# A minibinder against the chemotaxis protein CheW

The target is annotated as chemotaxis protein CheW from an uncultured bacterium, and the sequence may cover just one domain. Its binding site is mostly helical, with leucines and alanines lying among polar and charged residues. The 68-residue binder meets it mainly through helix 1, supported by helices 2 and 3.

Target sequence: MRDEYDFSSGVRGRHAARLTVRERGELLRRSTVQDVQIWISYALTEVQRLEATLFSYLVLTRNQRPEQAGPLAAALLDDRSLPSVDQVAPVLRTLAPQDGEFETRFGRVVAGRVWLVRRSGYESQQAMTDHEKTAALLGRLVRIVDDASAVKAQVEEALREQLSRAGLSKREIDEKSDETKELWLAA

Starting binder: SYRLYYLLFFIKVFIKKFEKSPGMKEGLESILKPVKEGYEKNKDDKRKKKIYEKMIKIVEDALKKIDQ

The two are predicted to dock like this:
């Protein structure tokens, strides 16, 4: 029988920010070094998705002139690295609505990204045989994912409002096709 | 992949924001160039091809409207 085989591990891997309270509790209780390593990847991926969302929000909400359209379109297509959340944070704070909860959560994401890049690999190795340290690291990683997902949702809501103000219909803003949806998922 | 969806939104917003504005034609022409280049690079990917074709159609339709 194979009922726990692939789809049980899928819960660990699919939508980390969408874990129920029970699923999160079970993950933390069973925590392993492999779980920490997997969740480092998930946290980095979620932060990268936030970075793409933030960049797009800035491009769409900037007061641009028509002559800047070509360079901005090319920038959206550019395979070069996008600016990180810590690089755009000062600019975004001047453009985003003043919201203390947003600022607090965003600040934790910025700090979390720095820790992910500079420290998480080292700390994962140091926790290798220590279940309490492993569980603490996993809890930290889950929180980074939660915060990044929450900030992304707030930016996406602000983006939808800006698109509506620009005259796009709800259908255009929520446009779905199998091809478009697969592009989002394949990234 | 996120970039194509956001680029589609960027194009639609540009058209509505700068409708009847000076420089709109030049702006659309400047968008069309990198979009067509992206199309040529990605036309073997059926999913990306469709979104590029949609972007090209939207820009070209807007350019035709200006020339009428």
């Amino acid at each position: 029988m194979r009922d726990e085989y692939d789809f049980s591990s899928g819960v660990r891997g699919r939508h980390a920010a969408r874990l129920t309270v029970r699923e999160r509790g079970e993950l933390l209780r069973r925590s392993t070094v492999q779980d920490v390593q997997i969740w480092i990847s998930y946290a980095l991926t979620e932060v990268q998705r936030l970075e793409a969302t933030l960049f797009s929000y800035l491009v769409l909400t900037r007061n641009q002139r028509p002559e800047q359209a070509g360079p901005l379109a090319a920038a959206l297509l550019d395979d070069r690295s996008l600016p990180s959340v810590d690089q755009v944070a000062p600019v975004l704070r001047t453009l985003a609505p003043q919201d203390g909860e947003f600022e607090t959560r965003f600040g934790r994401v910025v700090a979390g990204r720095v820790w992910l890049v500079r420290r998480s690999g080292y700390e994962s190795q140091q926790a290798m045989t220590d279940h309490e340290k492993t569980a603490a690291l996993l809890g930290r990683l889950v929180r980074i994912v939660d915060d990044a997902s929450a900030v992304k949702a707030q930016v996406e809501e602000a983006l939808r409002e800006q698109l509506s103000r620009a005259g796009l219909s709800k259908r255009e803003i929520d446009e779905k096709s199998d091809e478009t949806k697969e592009l989002w998922l394949a990234a | 992949s996120y970039r194509l969806y956001y680029l589609l939104f960027f194009i639609k917003v540009f058209i509505k924001k700068f409708e009847k504005s000076p420089g709109m034609k030049e702006g659309l022409e400047s968008i069309l160039k990198p979009v067509k280049e992206g199309y040529e690079k990605n036309k073997d990917d059926k999913r990306k091809k469709k979104i590029y074709e949609k972007m090209i159609k939207i820009v070209e339709d807007a350019l035709k409207k200006i020339d009428q």

All structures and binding outcomes here come from computation, not from measurement. Each design adds mutations to the reference, the best binder so far, which is initially the starting sequence.

## The middle of helix 1 and its neighbours

F9K, P22V and S30R together are predicted to be very harmful. Binder Phe9 lies against target Leu163, Leu168 and Ile173, Pro22 grazes target Pro66, and Ser30 hydrogen-bonds to the target's Gly70 backbone. The variant has no reliable pose. A charge among nonpolar side chains is one plausible cause.

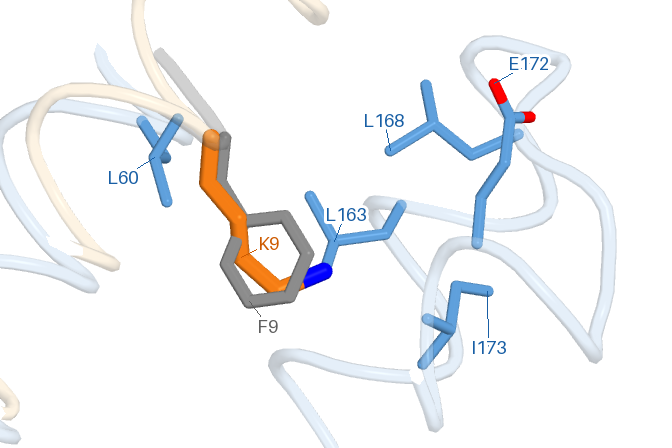
F9K laid onto the earlier pose near target Leu163, Leu168 and Ile173, with the old side chain gray, the new one orange and target residues blue. In every panel, a dashed line is a polar contact in that particular model; some don't hold up in repeat predictions, and the text doesn't count them.

The pair F10Y and I51F is predicted to be harmless, with no real gain. Binder Tyr10 keeps the phenylalanine's contacts, including target Leu60, Ala69 and Leu76, and hydrogen-bonds to target Asn63. Binder Phe51 adds target Thr180 to its contact with Leu183. These extra contacts bring no advantage, so the reference stays.

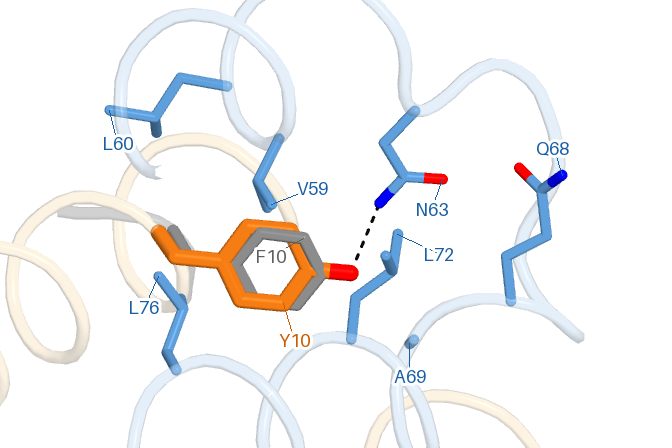
F10Y among target Leu60, Asn63, Ala69 and Leu76.

Combining K12L, F14Y and S30G is predicted to be helpful, and this design becomes the reference. Binder residue 12 trades target Leu168 and a salt bridge with Glu175 for packing against Lys176, Glu179 and Thr180, whose carbon atoms can accommodate a leucine. Binder Tyr14 still touches target Pro66 and Ala69 and adds a hydrogen bond to the Pro66 backbone, while Gly30 loses the serine's bond. The pose shifts, bringing binder Leu4 onto target Trp184 and Leu8 onto Thr180. No single mutation can be credited.

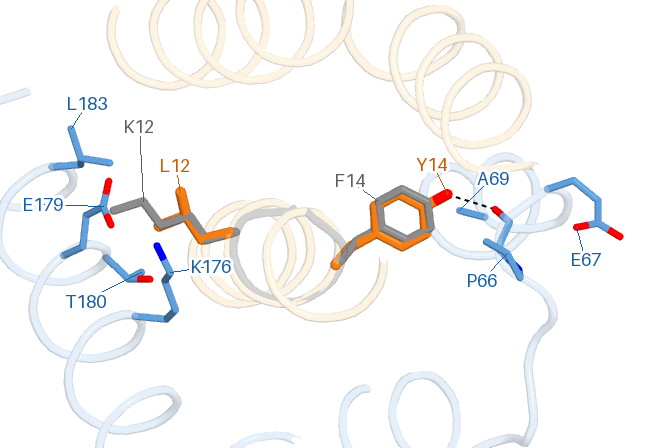
K12L and F14Y near target Pro66, Ala69, Lys176, Glu179 and Thr180, with the old binder laid onto the new pose.

## The start of helix 1

R3H with Y5N is predicted to be harmful. In the reference, binder Arg3 rests on target Ala52, Phe55 and Leu82 and hydrogen-bonds to the Asp78 backbone, while binder Tyr5 covers target Thr180 and Trp184. Both shorter replacements only skim the target, and the pose moves.

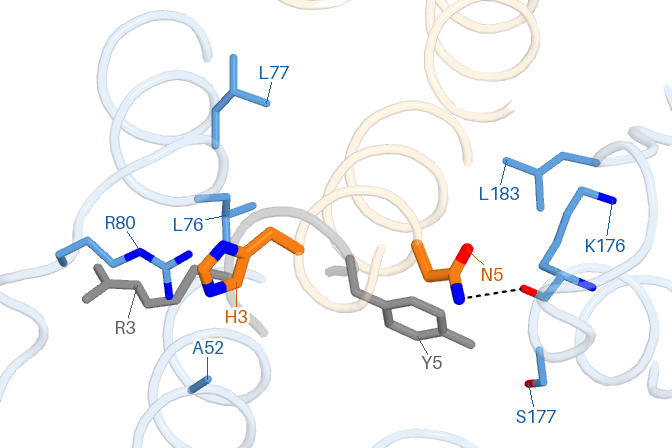
R3H and Y5N near target Ala52, Leu76, Lys176 and Ser177.

Pairing R3H with M24L is predicted to be harmless, leaving the reference in place. Binder His3 exchanges the arginine's contacts for packing and a hydrogen bond with target Asp79. Residue 24 only brushes target Pro66 in either form. Since histidine is tolerated here, Y5N is the likelier problem in the previous design.

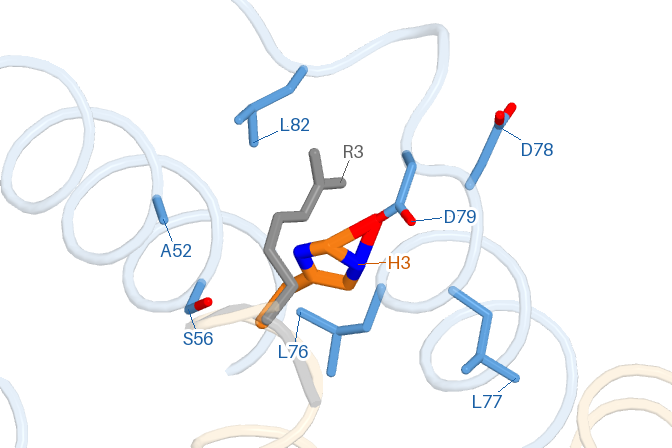
R3H near target Ala52, Asp78, Asp79 and Leu82.

## Helices 1 and 3 along the target's C-terminal stretch

F9S plus R47P is predicted to be severely harmful. Binder Phe9, now set against target Leu163, Lys176, Ser177 and Thr180, shrinks to a serine that hardly reaches the target. Binder Pro47 touches target Leu183 but cannot make the arginine's hydrogen bonds to the backbone of Trp184 and Ala187. Either loss could matter.

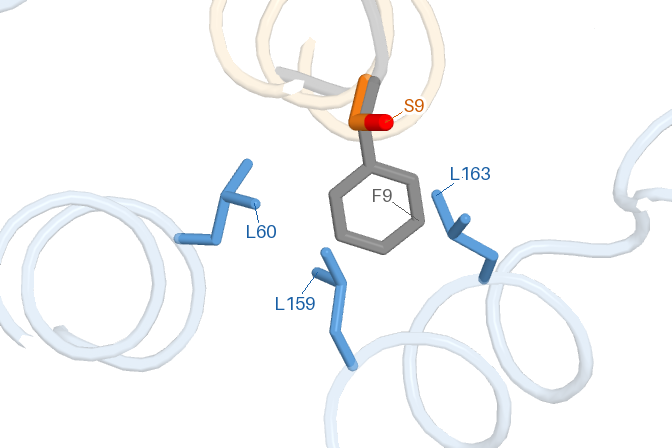
F9S near target Leu60, Leu159 and Leu163, with the old binder laid onto the new pose.

R3K, F10L and V13H are predicted to be strongly harmful as a set, and no dependable pose emerges. Besides replacing Arg3, they remove the binder's ring from target Leu60, Ala69 and Leu76 and put a bulkier, polar residue where Val13 meets target Lys176. Poorer packing in the middle of helix 1 is a possible explanation.

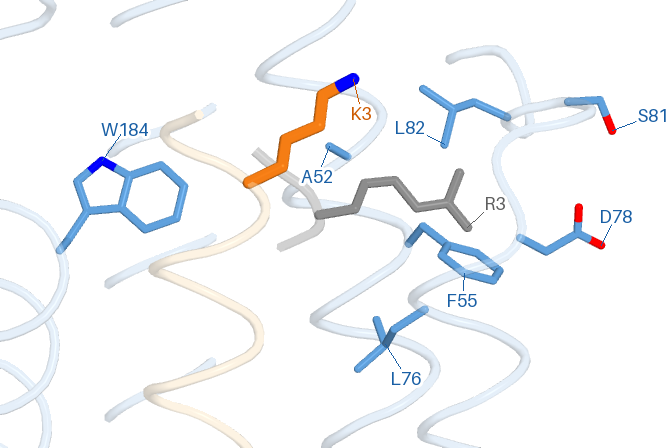
R3K laid onto the earlier pose near target Ala52, Phe55, Asp78 and Leu82.

A design carrying S1Y, I51F and Y52W is predicted to be harmful. The larger side chains find no new partners: binder residue 1 still grazes target Trp184, residue 51 stays on Trp184 and Ala187, and residue 52 stays on Leu77. Binder Arg47, however, loses its hydrogen bonds to the target backbone, perhaps because the added bulk disturbs helix 3.

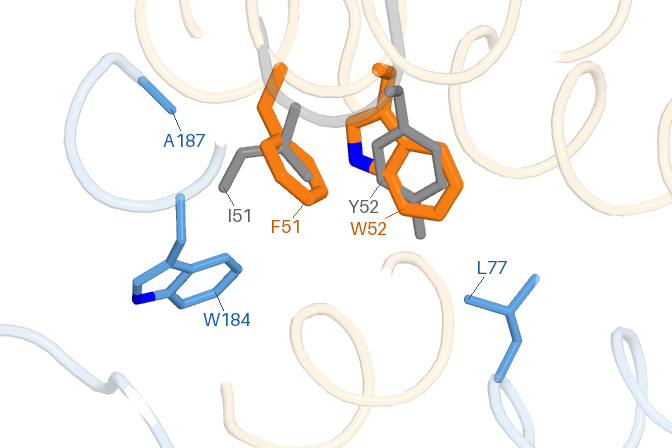
I51F and Y52W beside target Leu77, Trp184 and Ala187.

## Tyrosines, arginines and the nonpolar face

The prediction for R3L, Y5F and Y14F is that they are very harmful, with no trustworthy pose. Binder Leu3 and Phe14 cannot make their predecessors' side-chain hydrogen bonds to the backbone of target Asp78 and Pro66. The binder's ring against target Thr180 and Trp184 also loses its hydroxyl. Which change matters most is unresolved.

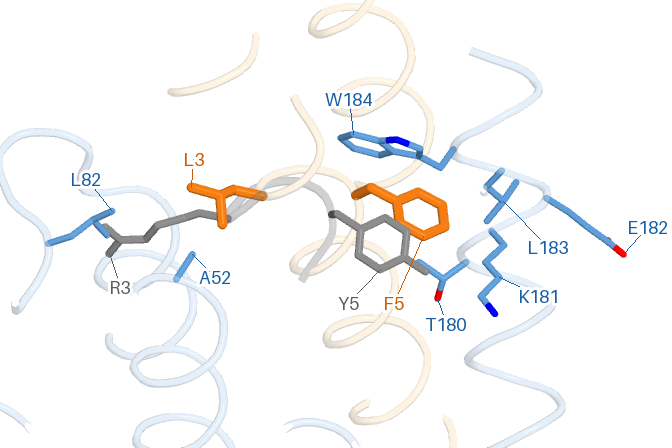
R3L and Y5F laid onto the earlier pose near target Ala52, Leu82, Thr180 and Trp184.

R3M with F18A is predicted to be harmless, though not enough to replace the reference. Binder Met3 keeps the arginine's packing on target Ala52, Phe55 and Leu82 and adds Leu76, suggesting that a long uncharged chain serves here too. Binder Ala18 lets go of target Pro66, as does Tyr14, while binder Lys17 gains a hydrogen bond to target Gln64. Neither backbone bond, from residue 3 or 14, therefore appears indispensable.

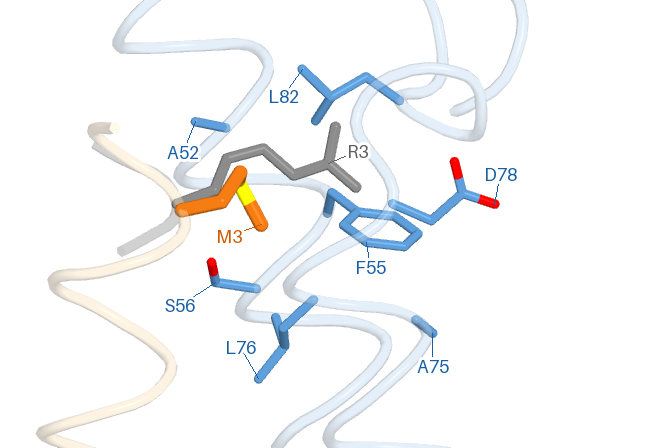
R3M among target Ala52, Phe55, Leu76 and Leu82.

Together, Y14M and Y52F are predicted to be highly harmful. The binder gives up the ring on target Pro66 and Ala69, along with the hydroxyl of the tyrosine on target Leu77. No pose is credible enough to show why the effect is so large.

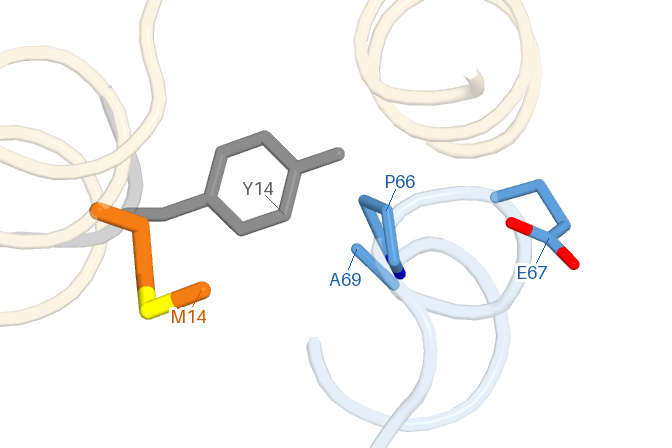
Y14M laid onto the earlier pose near target Pro66, Glu67 and Ala69.

L7R and R47N are likewise predicted to be very harmful, leaving the pose uncertain. Binder Leu7 sits on target Ala73, Leu76 and Leu77, a nonpolar patch where charge is probably costly. Binder Asn47 may also be too short to reach the backbone of target Trp184 and Ala187.

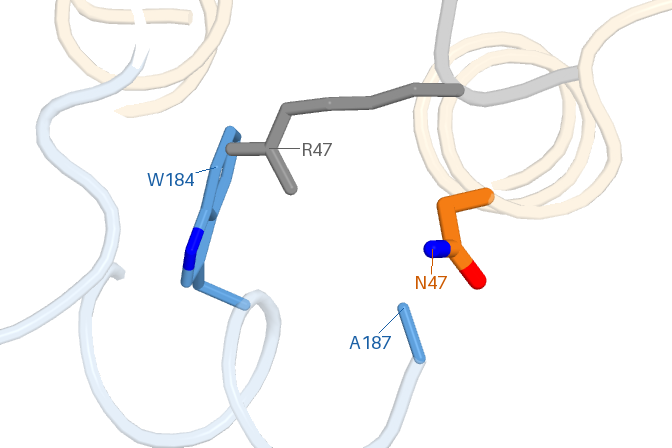
R47N near target Trp184 and Ala187.

Introducing R3V and F9Q is predicted to be severely harmful. Binder Val3 makes only glancing contact with target Leu76, Leu77 and Leu82, and Gln9 does no better with Leu159, Leu163 and Ser177. Every polar replacement of binder Phe9 has fared badly, suggesting that the ring matters, although none is tested alone.

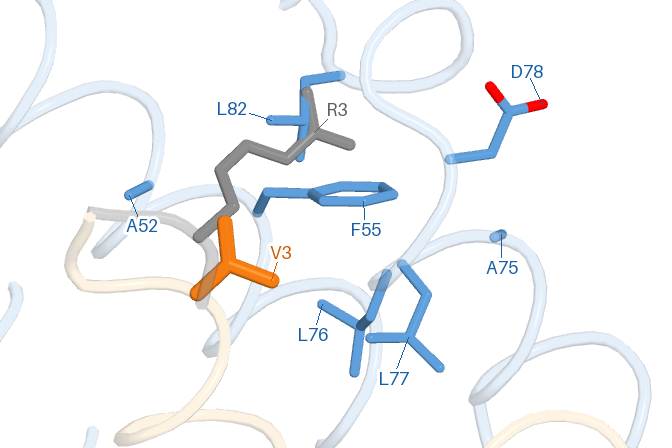
R3V near target Leu76, Leu77 and Leu82.

The combination of L8K, S21N and I31R is predicted to be very harmful and yields no convincing pose. Binder Leu8 packs against target Thr180 and Leu183, and Ile31 against Ala69 and Ala73, whereas Ser21 scarcely meets target Pro66. Placing charges on those nonpolar contacts is the likeliest explanation.

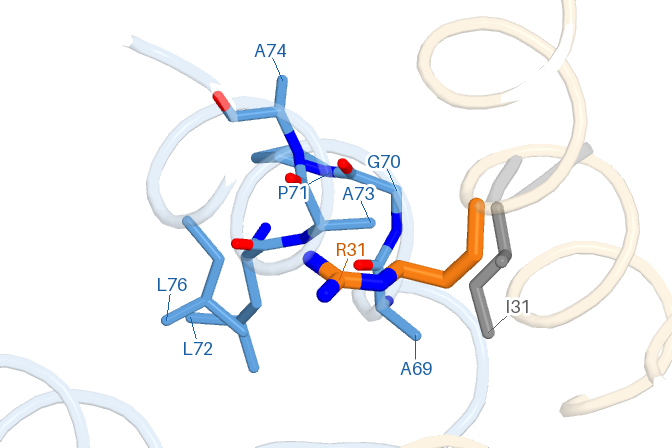
I31R laid onto the earlier pose near target Ala69, Gly70 and Ala73.

## The edges of the interface

R3D with K54N is predicted to be harmful. Binder Asp3 holds no stable contact, and its charge may be unwelcome near target Asp78 and Asp79. Binder Asn54 loses the lysine's packing on target Leu183 and Ala187, and binder Leu4 and Tyr5 both leave target Trp184.

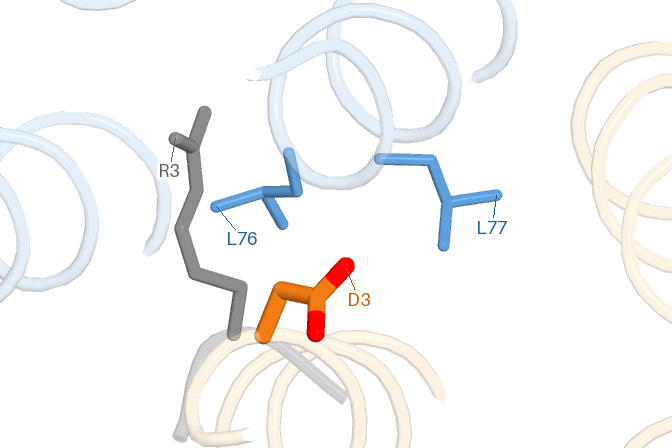
R3D near target Leu76 and Leu77, with the old binder laid onto the new pose.

Y2F and E26Q are predicted to be strongly harmful, with no reliable pose. Binder Tyr2 lies on target Arg49 and Ala52, and Glu26 touches target Glu67. These contacts do not explain such a large effect from conservative mutations.

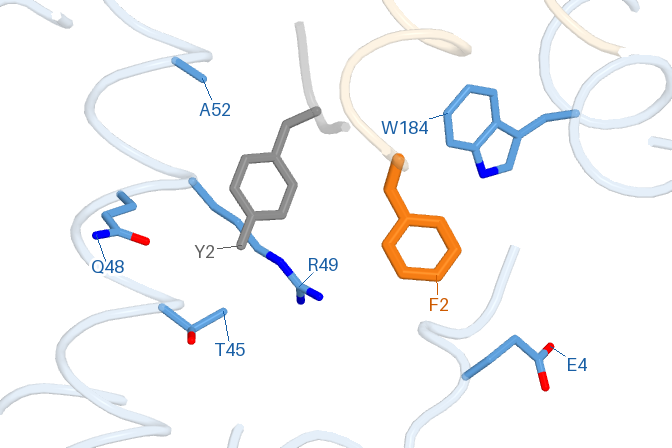
Y2F laid onto the earlier pose near target Arg49 and Ala52.

R3H with K17L is predicted to be helpful, making this design the reference. Binder His3 leaves the arginine's partners for target Leu77 and Asp79. Where binder Lys17 touched only target Leu168, the leucine covers Ala166, Gly167 and Leu168, an uncharged patch suited to it. As R3H brought no gain alongside M24L, K17L may contribute more, but it is not isolated.

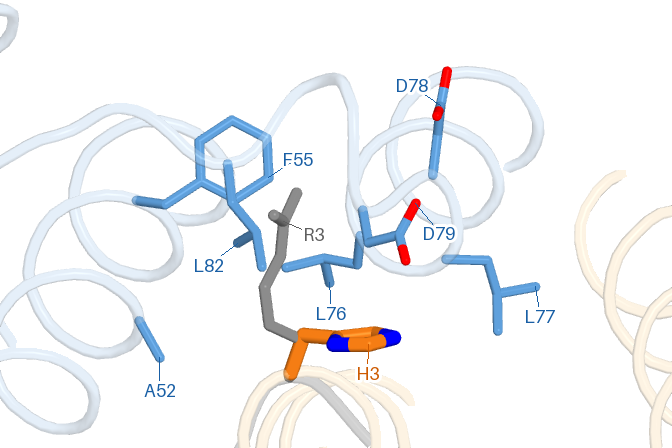
R3H near target Phe55, Leu77, Asp79 and Leu82.

Adding Y2M and Y5N is predicted to be harmful. Binder Met2 retains the contacts with target Arg49 and Ala52. Binder Asn5 keeps target Trp184 and meets the target's own Tyr5, but loses Thr180 and Lys181. Both designs with Y5N fall behind, which hints that this surface prefers a broad ring.

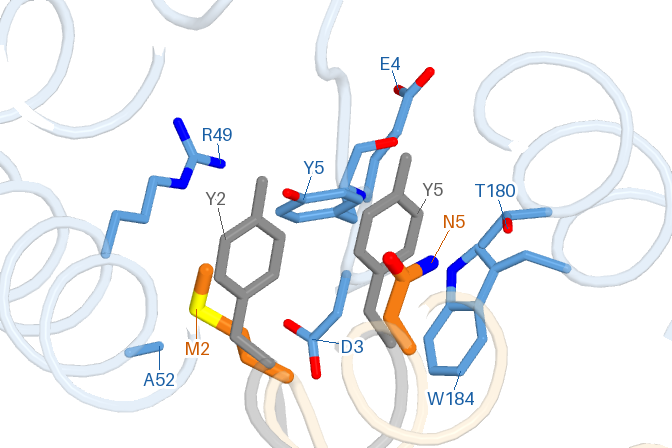
Y2M and Y5N near target Tyr5, Arg49, Ala52, Thr180 and Trp184.

## The resulting interface

The best design carries R3H, K12L, F14Y, K17L and S30G. It is predicted to bind far better than the starting binder, with a confidently modelled interface.

Final binder: SYHLYYLLFFILVYIKLFEKSPGMKEGLEGILKPVKEGYEKNKDDKRKKKIYEKMIKIVEDALKKIDQ

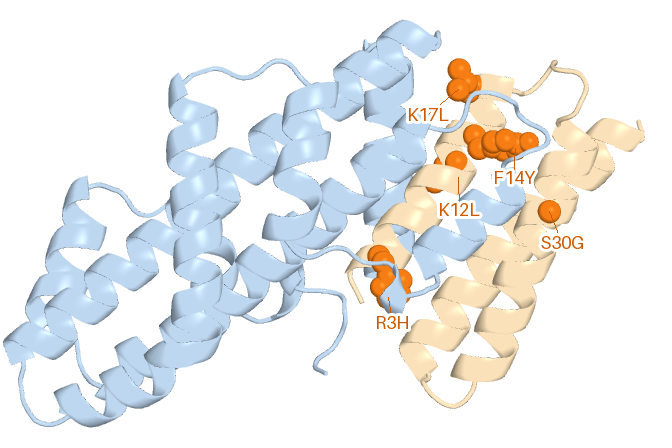
The final complex, with the target pale blue, the binder pale orange and the side chains that differ from the start as orange spheres.

The predictions favor a largely nonpolar face on binder helix 1, though the evidence for each position comes from combined mutations. They favor aliphatic residues at binder positions 7 and 31 around target Ala73, at 8 and 12 by Thr180, and at 17 by Leu168. Rings are favored at binder position 5 on target Trp184, 9 on Leu163, 10 on Leu60 and Leu76, and 14 on Pro66.

Around this core, the best model keeps binder Tyr2 on target Arg49, Tyr6 hydrogen-bonded to Thr53 and Glu156, Lys16 paired with Glu172, and Arg47 bonded to the target's C-terminal backbone. Binder position 3 accepts arginine, histidine or methionine. The predictions argue against charges on the nonpolar face, polar replacements for binder Phe9, a small side chain at position 5, and extra bulk that finds no new partner.